An exposed edge of a β-sheet poses a particular chemical problem: its backbone groups are already hydrogen-bonded to water, and a binder must replace those bonds while accommodating the oily and charged side chains nearby. The target here, an NAD-dependent epimerase/dehydratase domain-containing protein from rosids, offered such a strand flanked by helices.

Target sequence: MAEDAAWKFSKEKGVDMVAINPGMVIGPLLQPTLNTRAAAVLSLIKGVQTFPNATFGSVNVKDVANAHIQAFEIPSASGRYCLVERVAHYAEVVKFLHQLYPSFQLPKKCADDKPYVPTYQVSKEKARSLGIEFNPLDLSLKETVESLKEKGFVGF

Starting minibinder, 63 residues: MKLEELKKGESVDILLKDLPKGVRIFVNSDDDNVFILMMRYKDEILIFKATFEDDKFKIERIN

Structure prediction before any mutation:
């Protein structure tokens, strides 16, 4: 596993490292180019017919940036920090987008006929030791869509 | 050249042993060969991305 290699490096070289392991990072785009995760949101709002039968752990990019700053400011911060605000199914993402943007042409069906992949809980306690208050998914989706509009990836 | 002298987008190679005190190293979860380095200088936090090879960091200032 890639993260295990990084921790092996830390032990071999005697370097104190902090791992920041974000989930699917959404929110305002920090670069003018489209990343894979913003592209996933974009695809849902461009008139596709279905959403995936899948879940993801999401996190706002501002929370990821804040976690780096807080871990830097807190001398005792160490080890691995999982940054996930919540695990969401794409059905729930579509629901939030519909509530926020009723005029959007959003997918109405799941991509397959199988039962929805279940969500699960991710502990926030270690991340909260950094003083992180996660931005909620609906706000993060709103910021994502508004950033896509501002950067010219959508015409509406 | 010293880390604090880099401007945004400039790069330097620094041996691991020559890294200044106070530099914190973060693992980039997207690529385990890429690190984020942070240090405080004159009340600012300087942020760098880096790769590591042959006991050297190749470091680029990103803010």
């Amino acid at each position: 596993m890639a993260e295990d290699a990084a921790w092996k490096f830390s032990k071999e070289k005697g370097v104190d490292m902090v791992a920041i392991n974000p989930g699917m990072v959404i929110g305002p785009l920090l670069q003018p180019t489209l990343n894979t995760r913003a592209a996933a949101v974009l695809s849902l709002i461009k008139g596709v017919q279905t959403f995936p039968n899948a879940t993801f752990g999401s996190v706002n990019v501002k929370d990821v940036a804040n976690a780096h700053i807080q871990a830097f400011e807190i001398p005792s911060a160490s080890g691995r920090y999982c940054l996930v605000e919540r695990v969401a199914h794409y059905a729930e993402v579509v629901k939030f987008l519909h509530q926020l943007y009723p005029s959007f042409q959003l997918p109405k069906k799941c991509a397959d006929d199988k039962p929805y992949v279940p969500t699960y809980q991710v502990s926030k306690e270690k991340a909260r030791s950094l003083g992180i208050e996660f931005n909620p998914l609906d706000l993060s989706l709103k910021e994502t869509v508004e950033s896509l509009k501002e950067k010219g990836f959508v015409g509406f | 050249m010293k880390l604090e002298e880099l401007k945004k987008g400039e790069s330097v190679d620094i041996l691991l042993k020559d890294l200044p005190k106070g530099v914190r190293i973060f693992v980039n979860s997207d690529d385990d060969n890429v690190f984020i380095l942070m240090m405080r200088y004159k009340d600012e936090i300087l942020i760098f991305k880096a790769t590591f090879e042959d006991d050297k960091f190749k470091i680029e200032r990103i803010n």

Every structure below, and every gain or loss in binding, was computed rather than measured. Each mutant was made from the best design so far, called the template, and compared with it.

At the start, the binder's second strand paired with the target's through backbone hydrogen bonds from I25 and V27 to target V18. Binder F26, M38 and I45 gathered around target F72, on a helix, while binder R24 and R40 formed salt bridges with target D16 and E73, respectively.

For this binder, D32E/I45V/F57L was predicted to hinder binding. In the template, loop residue D32 lay against target A2, I45 on the fourth strand met target F72, and F57 on the fifth grazed target F9. The mutant could not be placed reliably on the target. Shortening I45 may have loosened the packing, but its effect was not isolated.

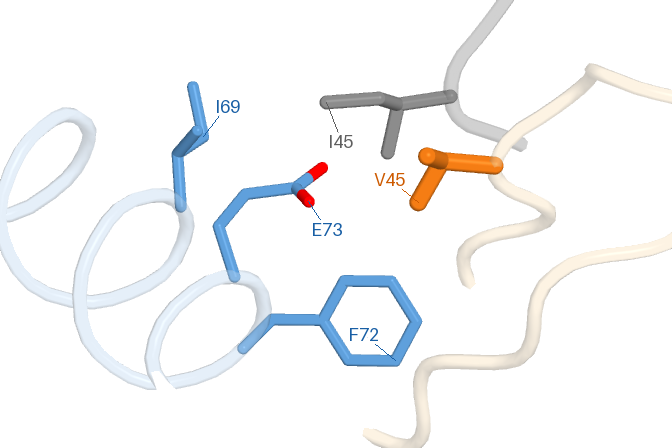
I45V near target I69, F72 and E73, with the old side chain gray, the new one orange and target residues blue. Dashes in these pictures mark polar contacts in a single prediction; only those that persist from model to model count as bonds in the text.

With R24Y, the binder's computed affinity fell steeply. Besides pairing with target D16, this second-strand arginine had leaned on target F72 and hydrogen-bonded to the backbone of target A71, I74 and A77. No dependable complex emerged with tyrosine, which presumably could replace neither the positive charge nor the fan of hydrogen-bond donors.

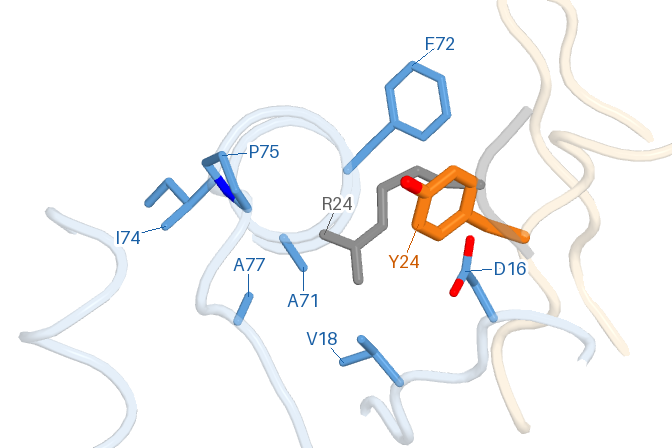
R24Y beside target D16, A71, F72, I74 and A77.

M38F left predicted affinity far below the template's. From the third strand, methionine had nestled against target H68, I69 and F72, whereas the mutant's placement was uncertain. Both side chains are hydrophobic, so the likely problem was shape: a flexible chain can follow a helix surface where a rigid ring cannot.

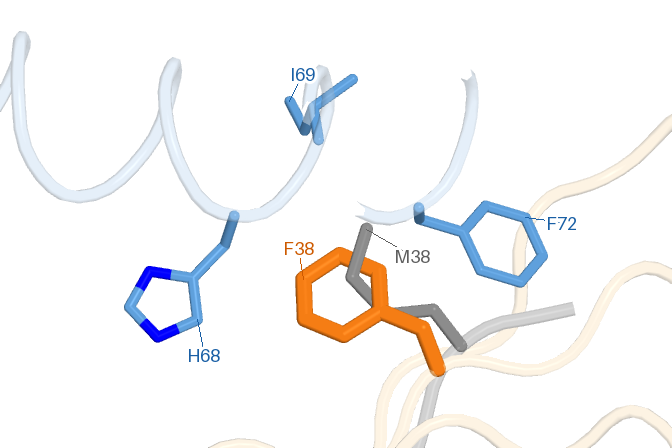
M38F next to target H68, I69 and F72.

There was reason to expect that I25A/D30P/F35R made binding much stronger. A25 gave up isoleucine's contact with target V15, kept those with M17 and V18, and added a backbone hydrogen bond with target D16. In the loop, P30 lost aspartate's salt bridge to target R37 and only brushed E3. On the third strand, R35 skimmed target M17, where phenylalanine had packed.

Elsewhere, binder D32 left target A2, while R24 gained packing against target D16 and V18 and a hydrogen bond to the P75 backbone. Perhaps the smaller alanine let the strands settle closer, although no single mutation could be credited. This mutant became the template.

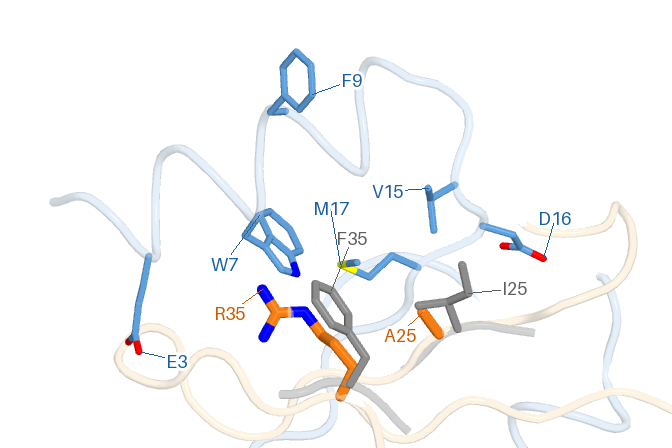
I25A/F35R with target residues including V15, D16 and M17.

Given R24P/I45P/F52L, binding was expected to be greatly diminished. R24 had held its expanded network, I45 had touched target I69 and F72, and F52 had made no lasting contact. No convincing bound arrangement remained. Proline lacks a backbone NH and suits strands poorly, so the two prolines may have damaged the binder's sheet as well as removing contacts.

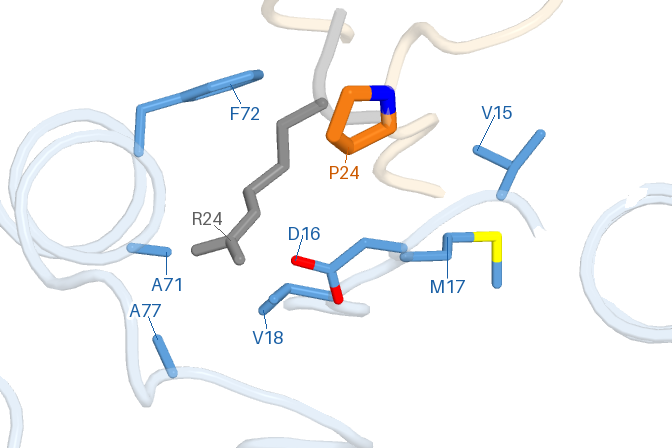
R24P near target D16, V18, A71 and F72.

Carrying R24K/V27A/N33M, the design was predicted to bind more weakly than the template. Lysine kept the salt bridge to target D16 and bonds to the A71 and A77 backbone, but lost those to I74 and P75. A27 preserved strand pairing while shedding valine's packing against target W7, M17 and A19. Loop position 33 stayed uninvolved, and binder N28 traded bonds to target I20 and H68 for a backbone bond with N21. Thinner contacts at 24 or 27 could explain the decline, which came despite P30 now reaching target R80.

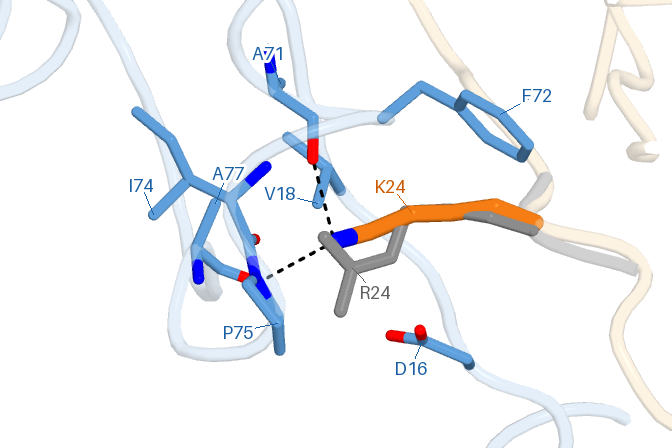
R24K among target D16, A71, I74, P75 and A77.

R24Q/F52Y/D55E hindered modelled binding. Glutamine still touched target D16 and F72 and bonded to the D16 backbone, but the salt bridge and arginine's other hydrogen bonds vanished. Y52 gained contact with target E3 and A6, and E55 lost a glancing touch on target F9. Binder R35, L37 and A50 also met target W7. The added packing apparently did not repay the losses at position 24.

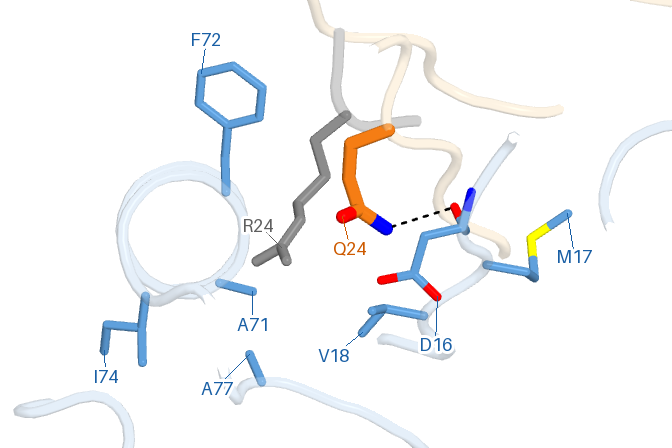
R24Q alongside target D16, A71 and F72.

When the binder was modified by L16A, its predicted affinity rose. This loop leucine had rested on target K13, whereas alanine made no persistent contact, so the contacts did not explain the gain. L16A was carried into the new template.

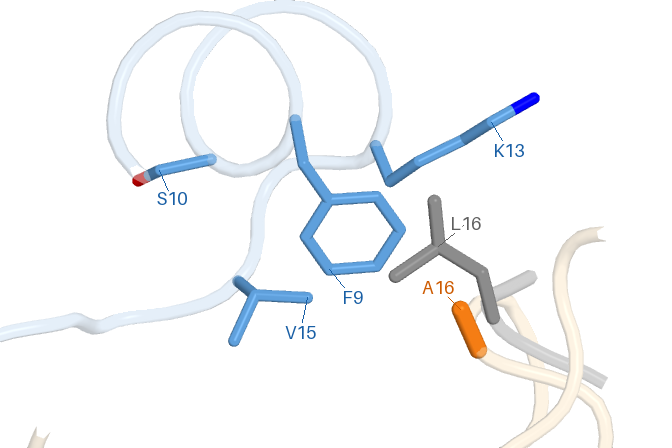
L16A near target F9, S10, K13 and V15.

For R24Y/A25F/P30K, computed affinity was sharply reduced, and no trustworthy complex was found. P30 had been making no regular contact, but R24 had supplied its polar network and A25 had paired with target D16 and V18. Tyrosine alone had already been costly at 24, and a bulky ring at 25 may also have crowded the paired strands.

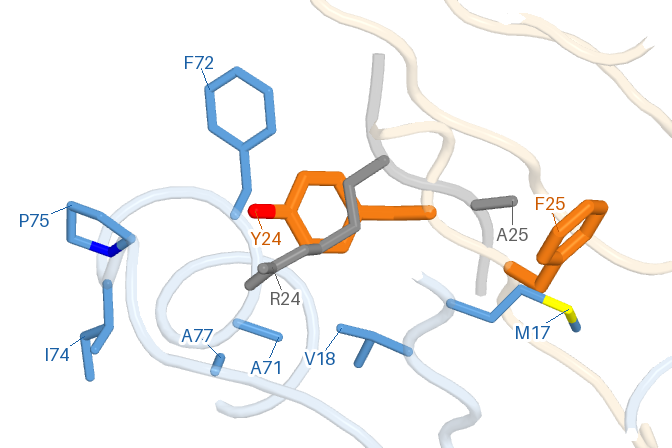
R24Y/A25F with target M17, V18, A71 and F72.

There were grounds to expect much weaker binding from F26L/R40P/D55K. F26 had spanned target V18 and I20 on the strand and H68, A71 and F72 on the helix. R40 had engaged target F72 and E73, while D55 had no stable partner. The mutant's position was unresolved. Leucine may have underfilled the space between strand and helix, or proline may have distorted the binder's third strand.

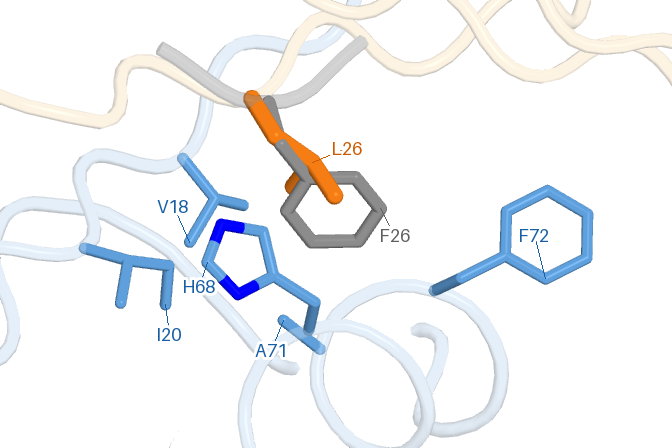
F26L amid target V18, I20, H68, A71 and F72.

Given N28Q/M38E/D55N, the prediction was for far poorer binding. Loop residue N28 had hydrogen-bonded with target I20, N21 and H68, M38 had covered part of the target helix, and D55 had been uninvolved. No reliable placement survived. Burying glutamate against target I69 and F72 would plausibly be expensive, though the longer glutamine could also have misaligned the loop's bonds.

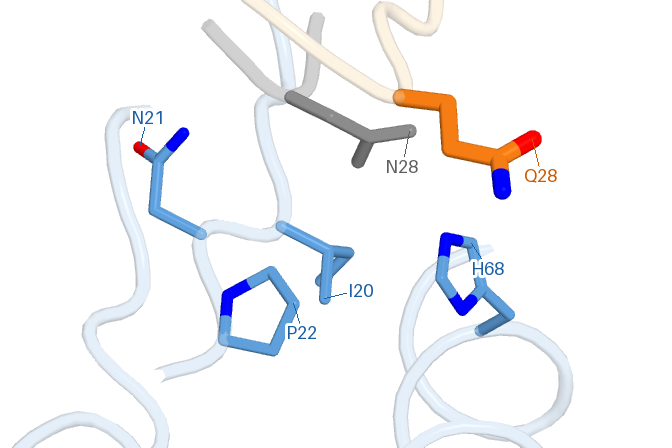
N28Q beside target I20, N21, P22 and H68.

Carrying A16F/R24A/N28S, the design was modelled as a far weaker binder than the template. A16 had lacked a consistent contact, but the other mutations shortened side chains that hydrogen-bonded to the target at either end of the paired strand. That may be why no credible complex was obtained.

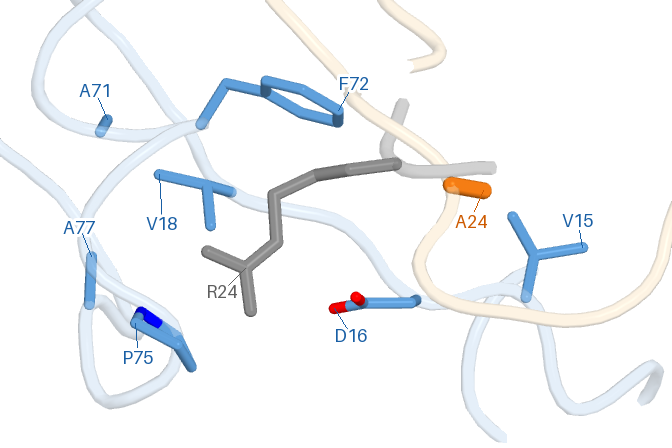
R24A, laid onto the template's pose, near target D16, A71, P75 and A77.

V23I/R24F/F57V was predicted to hinder binding severely. V23 had only grazed target D16, F57 had lain against target F9, and the mutant had no well-defined bound position. Phenylalanine's side chain offers neither charge nor hydrogen-bond donors, making the loss of R24 the leading suspect.

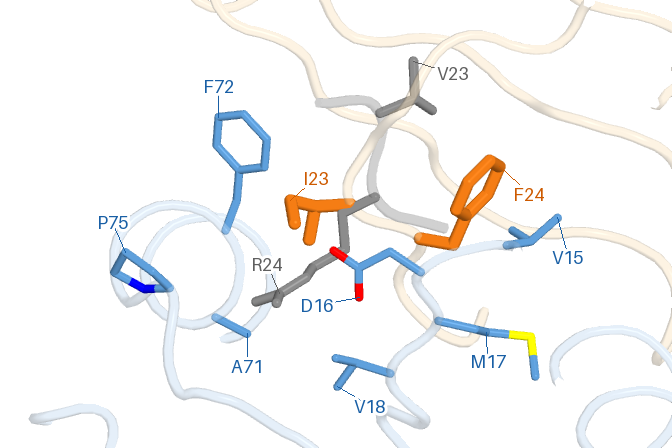
V23I/R24F, superimposed on the template's pose, with target V15, D16, V18 and F72.

Through E5D/V27M/F52L, the binder's computed affinity rose. M27 kept the backbone bonds with target V18 and I20 and the contact with M17, and exchanged target A19 for E3 and A6 on the neighbouring helix. L52, on the fourth strand, met target F9, which phenylalanine had not steadily done in the template. Binder P30 settled against target E3, and position 5 remained outside the interface. Better coverage of this helix was a plausible cause, though the mutations were not separated. All three entered the template.

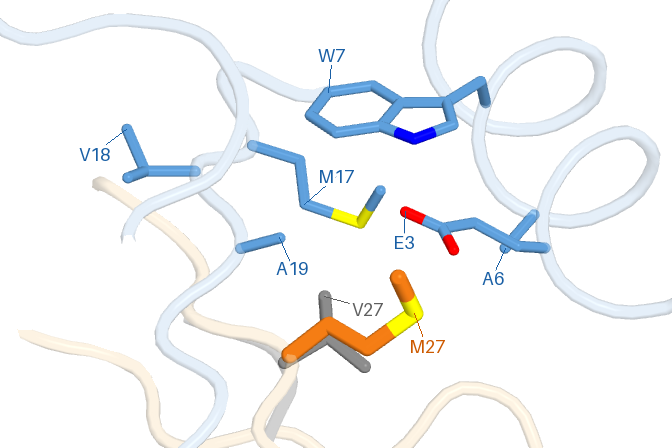
V27M among target E3, A6, W7, M17 and A19.

I45W left expected affinity greatly diminished versus the template. Tryptophan retained isoleucine's contacts with target I69 and F72 and extended to E73. However, binder R40 lost its salt bridge with that glutamate, and R24 lost its hold on target V18 and P75. The large ring seemed to gain surface at the expense of its neighbours' interactions.

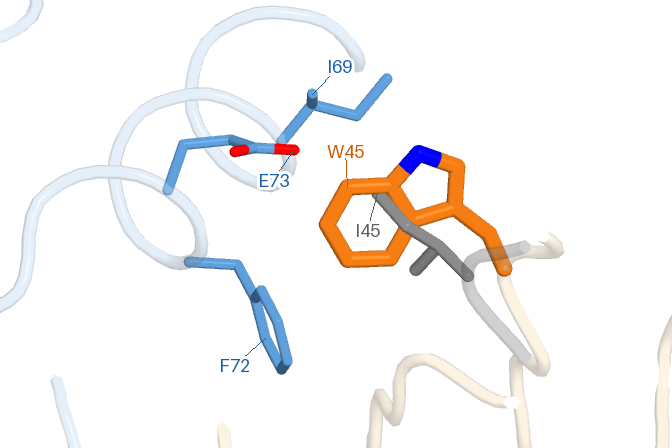
I45W next to target I69, F72 and E73.

There was reason to expect that R24E/F26L/M38L made binding far weaker. All three original residues had touched target F72, and the mutant could not be positioned with any certainty. Glutamate would probably repel target D16, while the leucines may have fitted the hydrophobic patch less well.

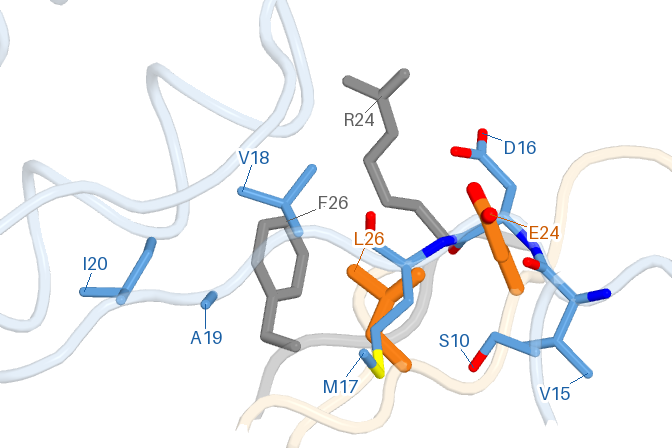
R24E/F26L, overlaid on the template's pose, with target D16, M17, V18 and I20.

The best design overall carried E5D/L16A/I25A/V27M/D30P/F35R/F52L and was predicted to bind far better than the start. In its confidently modelled interface, binder A16 did touch target F9 and K13, and binder L19 met target V15.

Final sequence: MKLEDLKKGESVDILAKDLPKGVRAFMNSPDDNVRILMMRYKDEILIFKATLEDDKFKIERIN

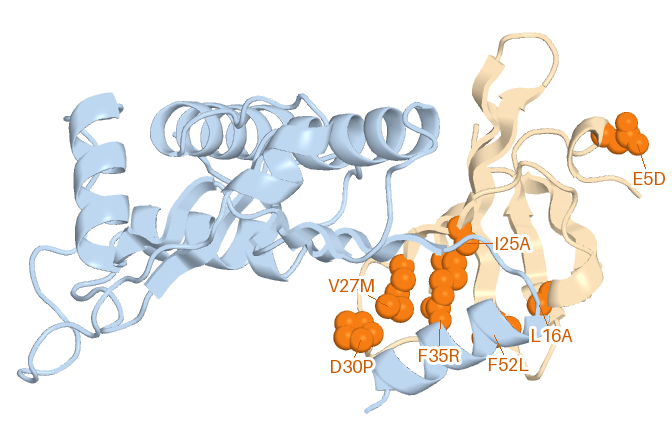
The final complex, with the target pale blue, the binder pale orange and side chains that differ from the start as orange spheres.

For this target, the predictions favored a binder strand whose positions 25 and 27 paired with the backbone of target D16, V18 and I20. At one end they favored arginine at 24, which joined a salt bridge to a spread of bonds with the target backbone; every mutant replacing it fared worse, though only tyrosine was tested alone. At the other end, N28 supplied hydrogen bonds. Around target F72, the preferred binder residues were aromatic F26, flexible M38 and branched I45, with R40 paired to target E73. Small side chains at 16 and 25, methionine at 27 and leucine at 52 accompanied the predicted gains, with only L16A isolated. The predictions disfavored large rings at 38 and 45 and, less certainly because other mutations came with them, prolines within strands and acidic residues at 24 or 38.